The target is a DUF2116 family Zn-ribbon domain-containing protein from Pedobacter.

Target sequence, possibly one domain of the protein: MSQINPENQKKCTFCSKILHGRSDQRFCNDTCRNTYNRHKRTAEKIKEHVNTPEIFRIIKKNYEILKKGRERPLDDNETIFTNTIDIMAQGFNPKFFTSITKDKSGMQWYCVFEMGFSIGDEYIYIKDFPEQGEV

Starting nanobody, numbered sequentially along the chain: QVQLVESGGGLVQPGGSLRLSCVDSRSILRDYINNWYRQAPGKERELVAALYTDGTTGYADSVKGRFTISRDNAKNTVYLQMRDLKPEDTAVYYCNLDRRMGGPRSPWGQGTQVTVSS

This is the structural model for those sequences.
Amino acid sequence: MSQINPENQKKCTFCSKILHGRSDQRFCNDTCRNTYNRHKRTAEKIKEHVNTPEIFRIIKKNYEILKKGRERPLDDNETIFTNTIDIMAQGFNPKFFTSITKDKSGMQWYCVFEMGFSIGDEYIYIKDFPEQGEV
Amino acid sequence: QVQLVESGGGLVQPGGSLRLSCVDSRSILRDYINNWYRQAPGKERELVAALYTDGTTGYADSVKGRFTISRDNAKNTVYLQMRDLKPEDTAVYYCNLDRRMGGPRSPWGQGTQVTVSS
Repeated sequence: MSQINPENQKKCTFCSKILHGRSDQRFCNDTCRNTYNRHKRTAEKIKEHVNTPEIFRIIKKNYEILKKGRERPLDDNETIFTNTIDIMAQGFNPKFFTSITKDKSGMQWYCVFEMGFSIGDEYIYIKDFPEQGEV
Repeated sequence: QVQLVESGGGLVQPGGSLRLSCVDSRSILRDYINNWYRQAPGKERELVAALYTDGTTGYADSVKGRFTISRDNAKNTVYLQMRDLKPEDTAVYYCNLDRRMGGPRSPWGQGTQVTVSS
């Protein structure tokens, strides 16, 4: 068999050196094979989403906005409210939260950790759900 | 049609008290957030008290400790008890329901005038 045709020369799958062995050989040695397989497994893994750091910043900013003007947790029977235009102007982004819960009336709340928010027509209502901040 | 009717306003001296009433002809107060708003001349309407569906309450900082919102379900009425009234509380007071996201607001009633003057 002629080995003169460069297009038919077998090359190591990892380092591209010309192979001189059996026709089914794909690697120079175990090192090349093991390195190639390690790189392939790494390349096939699902990677962290590119927006992960930005989303964490948004969630942290949302928490600081909801916390603004408060020094302590709300009582179990207490709700506060703030104007929707004002909170949006501060950069509040209601798309991002950490959990969803229902109060005892069955009404749904979106929570950034323990701080639940409910969007009304002109105001955003804020109530604490301590259990939603636990891991 | 106007389905929320405010009453109980009037002229009162500083430090006085008034109780406002808001009657709902539809008997749906328990299903929504019940709010009291006020509008002073030349100012935008502002939320002063909220009664949430689970019974929790919230107040604007300017009225905290002086105003109390409550509801009598048998009478289909939400109240605003105002104490230690100040001239800056002078406004037309409105009630309305907050239906949260996606619903149209109920029409505003005529409101009830509160005037705090010496």

All structures and binding effects described here are computed predictions, not measurements.

## Design 1

In the starting nanobody, the first parent, Ile33 of CDR1 rests against the target's Tyr125. What does I33L do?

Prediction: It comes out far behind the parent, with no reliable binding pose. Leucine is the same size as isoleucine but branches farther from the backbone, so shape may matter here as well as hydrophobicity.

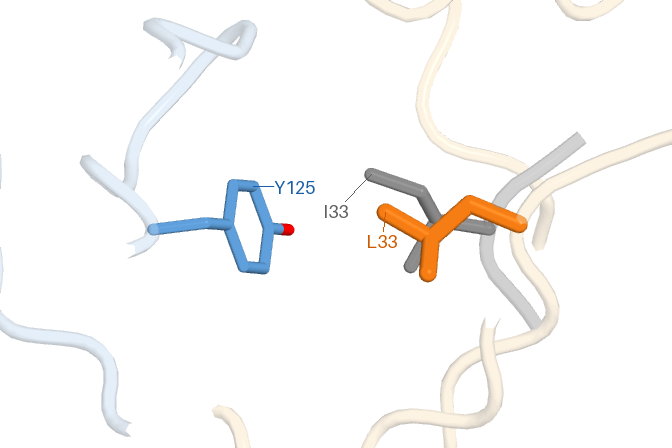
I33L beside the target's Tyr125, with the old side chain gray, the new one orange and target residues blue. Each close-up shows one of several predicted models, with close polar atoms joined by dashes; the discussion ignores those that don't recur across predictions.

## Design 2

In CDR2, Ala50 touches the target's Phe81, and Thr57 forms backbone hydrogen bonds with the target's Asn77 and Thr79. How does A50L+T57I fare?

Prediction: The pair is predicted to be strongly deleterious, and the complex cannot be modelled with confidence. Leucine may crowd Phe81, or isoleucine may disturb the backbone pairing; the two effects cannot be separated.

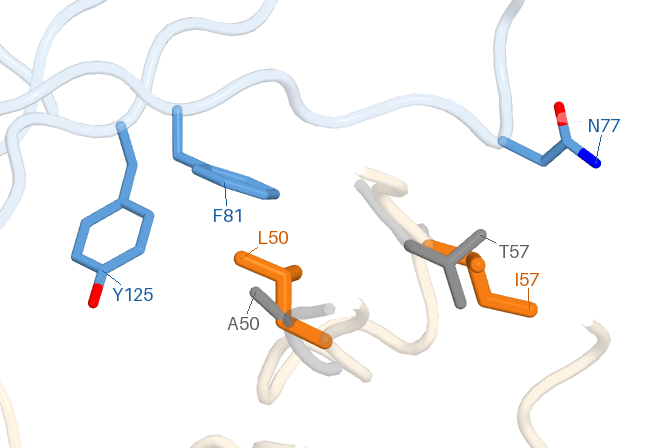
A50L+T57I with the target's Asn77, Phe81 and Tyr125.

## Design 3

Thr56 in CDR2 lies against the target's Asn77 and Lys127 and hydrogen-bonds to its Thr79. What follows from T56S?

Prediction: This design is predicted to bind more tightly and becomes the parent. Ser56 sits against the target's Asn77 and Glu78. Dropping a methyl group while keeping the hydroxyl may let it settle more easily beside this polar loop.

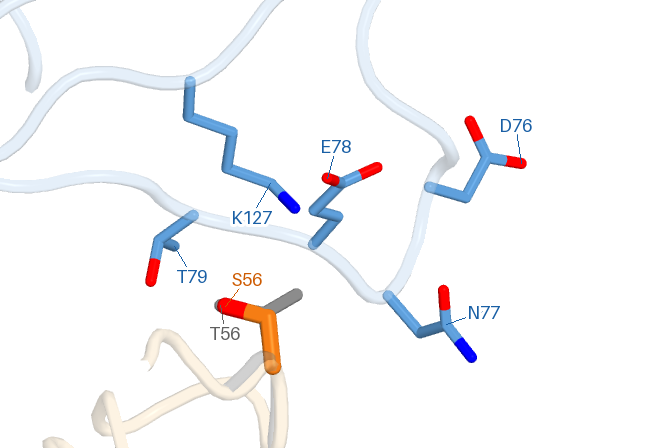
T56S with the target's Asp76, Asn77, Glu78, Thr79 and Lys127.

## Design 4

In CDR3, Met101 shares a backbone hydrogen bond with the target's Ile119, while Pro104 has no lasting contact. Where does M101F+P104G stand against the parent?

Prediction: It comes out behind. Phe101 keeps the backbone bond and lies against the target's Tyr110, Ser118 and Ile119, and Gly104 grazes its Asp121. The binder's Asp98, however, no longer packs against the target's Tyr125 or sits close to the like charge of Asp121. Swapping rigid proline for glycine may loosen the loop, though neither edit is isolated.

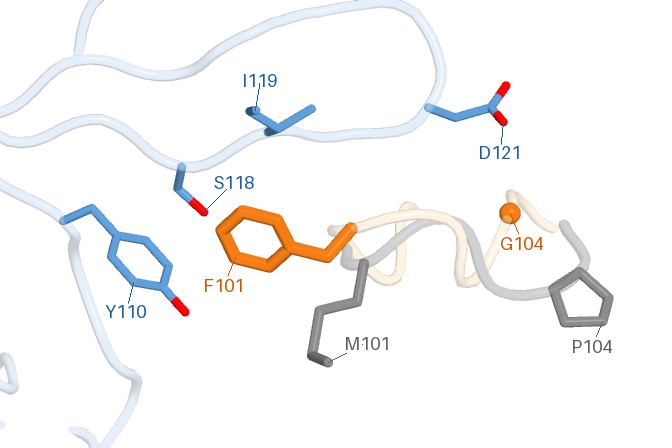
M101F+P104G with the target's Tyr110, Ser118, Ile119 and Asp121.

## Design 5

The binder's Ala50 meets the target's Phe81, and its Ser56 meets the target's Asn77 and Glu78. What is the effect of A50E+S56L?

Prediction: Much weaker binding is predicted, and no dependable pose emerges. A carboxylate against an aromatic ring and a bulky hydrophobic group against a polar loop are both plausible causes.

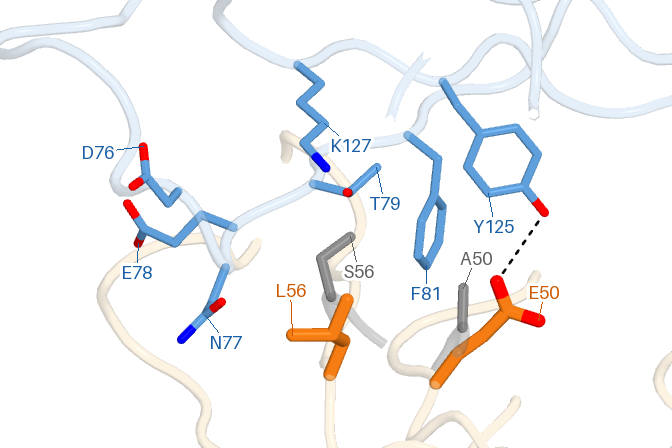
A50E+S56L with the target's Asp76, Asn77, Glu78, Thr79, Phe81, Tyr125 and Lys127.

## Design 6

S56N puts an amide where the binder's serine touches the target's Asn77 and Glu78. How does it compare?

Prediction: The edit is predicted to be deleterious. Asn56 hydrogen-bonds to the backbone of the target's Asp76 and stays against Asn77, but leaves Glu78. Since serine also beats threonine, small size seems to count for more here than a new hydrogen bond.

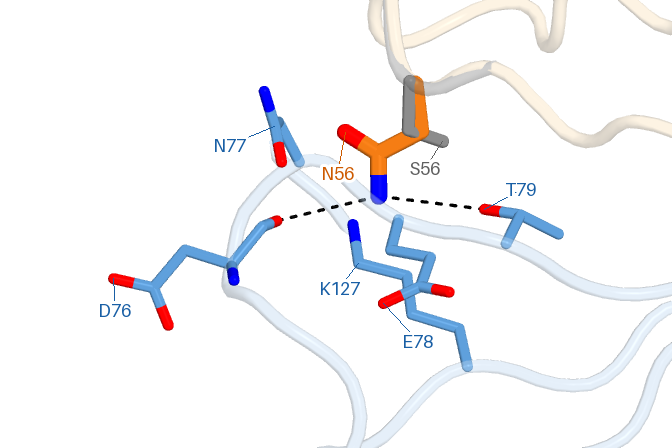
S56N with the target's Asp76, Asn77, Glu78, Thr79 and Lys127.

## Design 7

Arg100 in CDR3 brushes the target's Met107, Gln108, Tyr110 and the stretch from Ser118 to Asp121. What happens with R100G?

Prediction: The design falls behind the parent in the prediction. Gly100 only skims the target's Ser118, Ile119 and Gly120. The binder's Tyr37 gains contact with the target's Tyr123, and its Asp98 moves away from the target's Asp121. These apparent gains may be outweighed by losing arginine's reach or by making CDR3 more flexible.

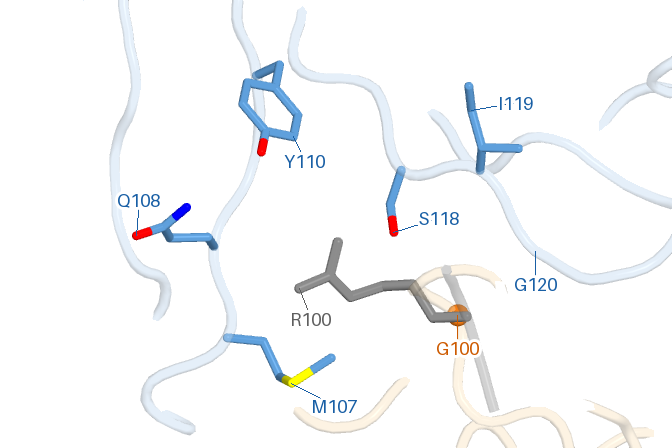
R100G with the target's Met107, Gln108, Tyr110, Ser118, Ile119 and Gly120.

## Design 8

In CDR3, Leu97 grazes the target's Asp121. Asp98 packs against the target's Gly120, Asp121 and Tyr125, and hydrogen-bonds to Tyr125 and the backbone of Asp121, despite the like charge nearby. What does L97K+D98S do?

Prediction: It is predicted to bind far more weakly, without a trustworthy pose. The charge change looks suited to Asp121, but lysine may disrupt the base of the loop, or serine may be a poor substitute for the carboxylate.

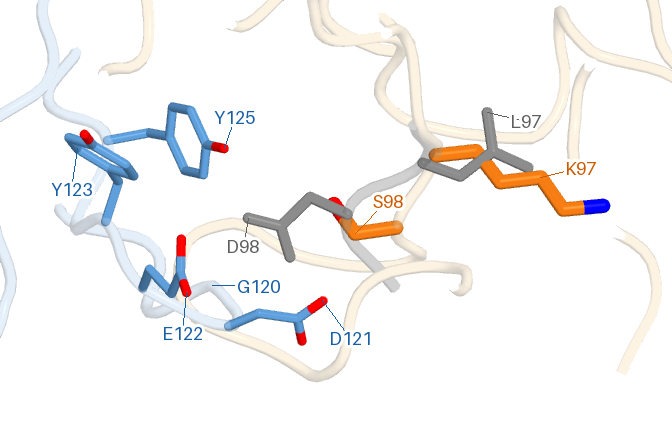
L97K+D98S laid onto the parent's pose, with the target's Gly120, Asp121, Glu122, Tyr123 and Tyr125.

## Design 9

Gly58 in CDR2 lightly touches the target's Thr79 and Phe81. What comes of adding a side chain with G58N?

Prediction: This edit is predicted to be highly deleterious. The nanobody adopts a different pose, in which Asn58 hydrogen-bonds to the target's Ser105. The original arrangement probably lacks room for asparagine.

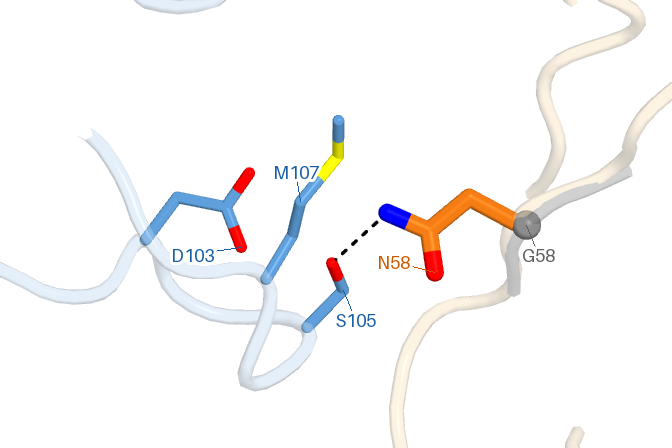
G58N with the target's Asp103, Ser105 and Met107, the parent laid onto the new pose.

## Design 10

The binder's Asp98 contacts the target's Gly120, Asp121 and Tyr125, and its Met101 bonds through the backbone to the target's Ile119. How does D98E+M101F fare?

Prediction: It comes out ahead and is carried forward as the parent. Phe101 now packs against the target's Met107, Trp109, Ser118 and Tyr125, while Glu98 only brushes Tyr125. The binder's Tyr52 gains packing and a hydrogen bond to the backbone at the target's Thr79. The binder's Ile33 and Asn35 let go of Tyr125, and its Ala50 leaves Phe81.

The ring probably suits this largely hydrophobic patch, and the acid no longer sits close to Asp121. Yet M101F lands elsewhere and loses when paired with P104G, so the credit belongs to the combination.

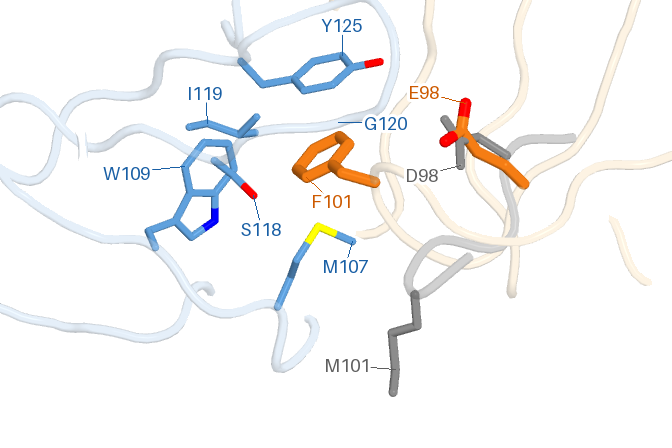
D98E+M101F with the target's Met107, Trp109, Ser118, Ile119, Gly120 and Tyr125, the previous parent laid onto the new pose.

## Design 11

Asp54 in CDR2 touches the target's Asp103 and Lys104 and forms a salt bridge with its Lys127. Asp103 carries a like charge. What does the uncharged replacement D54N do?

Prediction: Binding is predicted to be much weaker, and the pose becomes uncertain. Asparagine keeps roughly the same shape, so the salt bridge is probably worth more than any relief from repulsion.

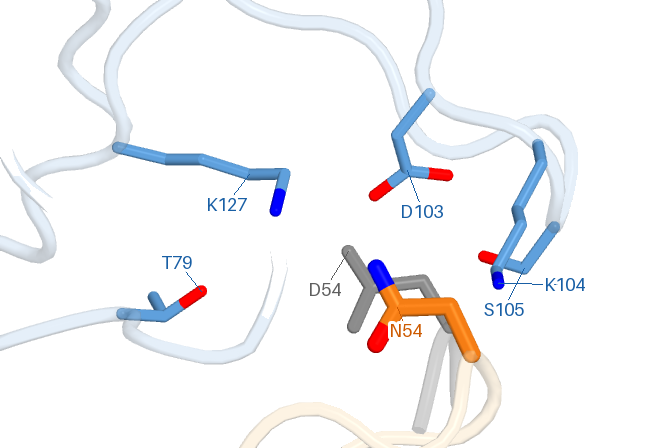
D54N laid onto the parent's pose, with the target's Thr79, Asp103, Lys104, Ser105 and Lys127.

## Design 12

Thr53 in CDR2 hydrogen-bonds to the target's Ser105. What is the result of T53P?

Prediction: The design comes out far behind. Pro53 rests on the target's Met107, and the pose shifts. The binder's Tyr52 loses its bond to the target's Thr79 backbone, and its Arg105 loses a salt bridge with the target's Asp121. Proline cannot donate a hydrogen bond and restricts the backbone, either of which could unsettle CDR2.

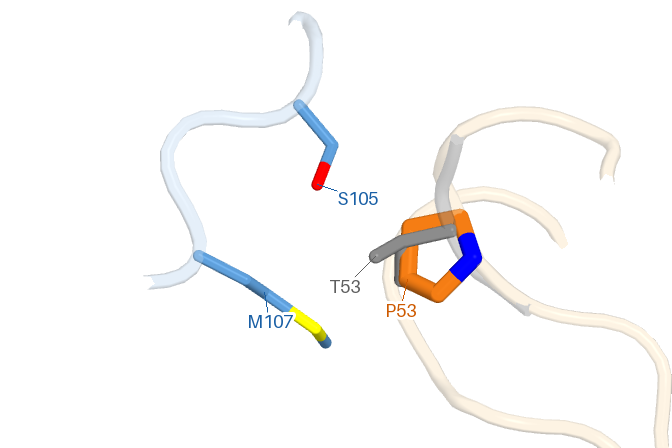
T53P with the target's Ser105 and Met107.

## Design 13

Asp31 in CDR1 makes no consistent contact with the target. How does D31Y compare with the parent?

Prediction: It is predicted to be strongly deleterious. Tyr31 finds no stable partner either, and the salt bridge from the binder's Arg105 to the target's Asp121 disappears. The contacts at position 31 do not explain the result.

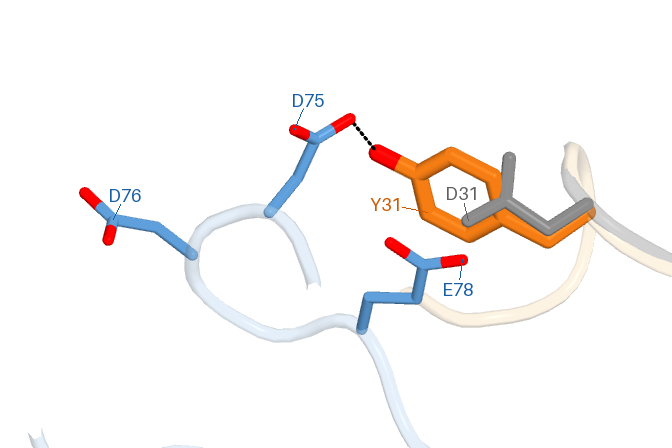
D31Y with the target's Asp75, Asp76 and Glu78, the parent laid onto the new pose.

## Design 14

The binder's Asp54 forms a salt bridge with the target's Lys127, and its Arg105, in CDR3, forms one with the target's Asp121. What does D54N+R105S do?

Prediction: The pair is predicted to bind far more weakly, with no convincing pose. Both charges needed for these bridges are gone, but D54N alone also causes a large drop, so the effect of R105S is unknown.

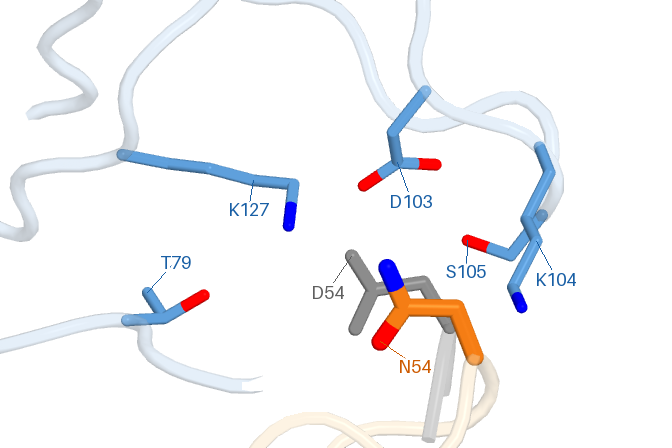
The D54N edit laid onto the parent's pose, with the target's Thr79, Asp103, Lys104, Ser105 and Lys127.

## Design 15

In CDR3, Arg100 now just grazes the target's Met107, and Pro104 has no lasting contact. Where does R100G+P104G land?

Prediction: It lands far behind the parent. Gly100 skims the target's Ile119, and Gly104 finds no steady partner. The binder's Ile33 and Asn35 regain the target's Tyr125, and its Tyr37 meets Tyr123. However, the binder's Phe101 leaves Tyr125 and its Tyr52 lets go of the target's Thr79. The added glycines may make CDR3 too flexible to hold Phe101 in place.

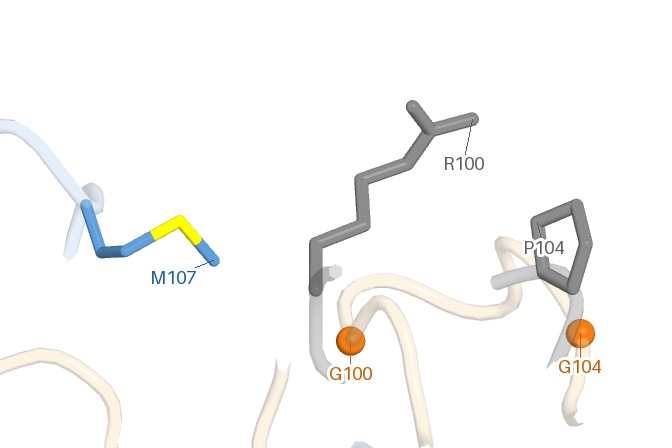
R100G+P104G with the target's Met107.

## What the target wants

The best overall is design 10, which carries T56S+D98E+M101F. It comes out far ahead of the starting nanobody in the prediction, with a confidently modelled interface.

Its sequence: QVQLVESGGGLVQPGGSLRLSCVDSRSILRDYINNWYRQAPGKERELVAALYTDGSTGYADSVKGRFTISRDNAKNTVYLQMRDLKPEDTAVYYCNLERRFGGPRSPWGQGTQVTVSS

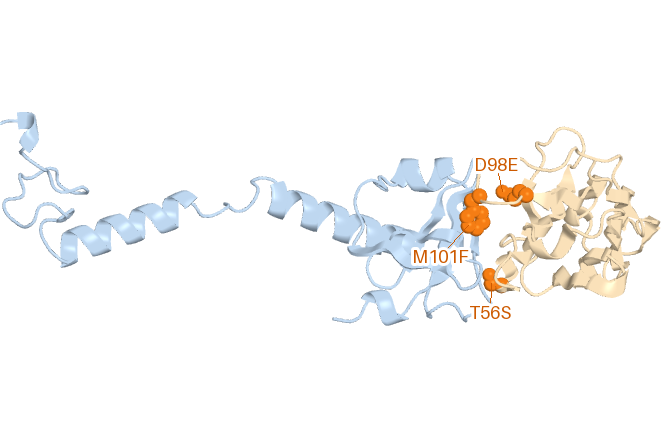
The whole complex, with the target pale blue, the binder pale orange and the side chains that differ from the start as orange spheres.

The predictions favor a compact, polar CDR2. Its Thr57 pairs through the backbone with the target's Asn77 and Thr79, and its Tyr52 contacts Thr79 and Tyr125. Position 56 does best as a small hydroxyl, with serine hydrogen-bonding to the target's Thr79 in this complex. Position 53 favors threonine, which bonds to the target's Ser105, and position 54 needs a negative charge for its Lys127.

They also favor hydrophobic cover for the target's strands. The binder's Phe101, introduced together with Glu98, lies against Met107, Trp109, Ser118 and Tyr125, and its Ile33 touches Met107. Framework residues Leu47 and Ala60 meet the target's Phe81, with Leu47 also engaging its Tyr123. The binder's Arg105 supplies a positive partner for the target's Asp121.

The predictions argue against neutralizing the binder's Asp54, enlarging Ser56 or Gly58, and placing proline at 53, leucine at 33, tyrosine at 31 or glycine at 100. Larger residues at 50, glycine at 104 and L97K+D98S also fare poorly, though these edits appear only in pairs, so their individual costs remain uncertain.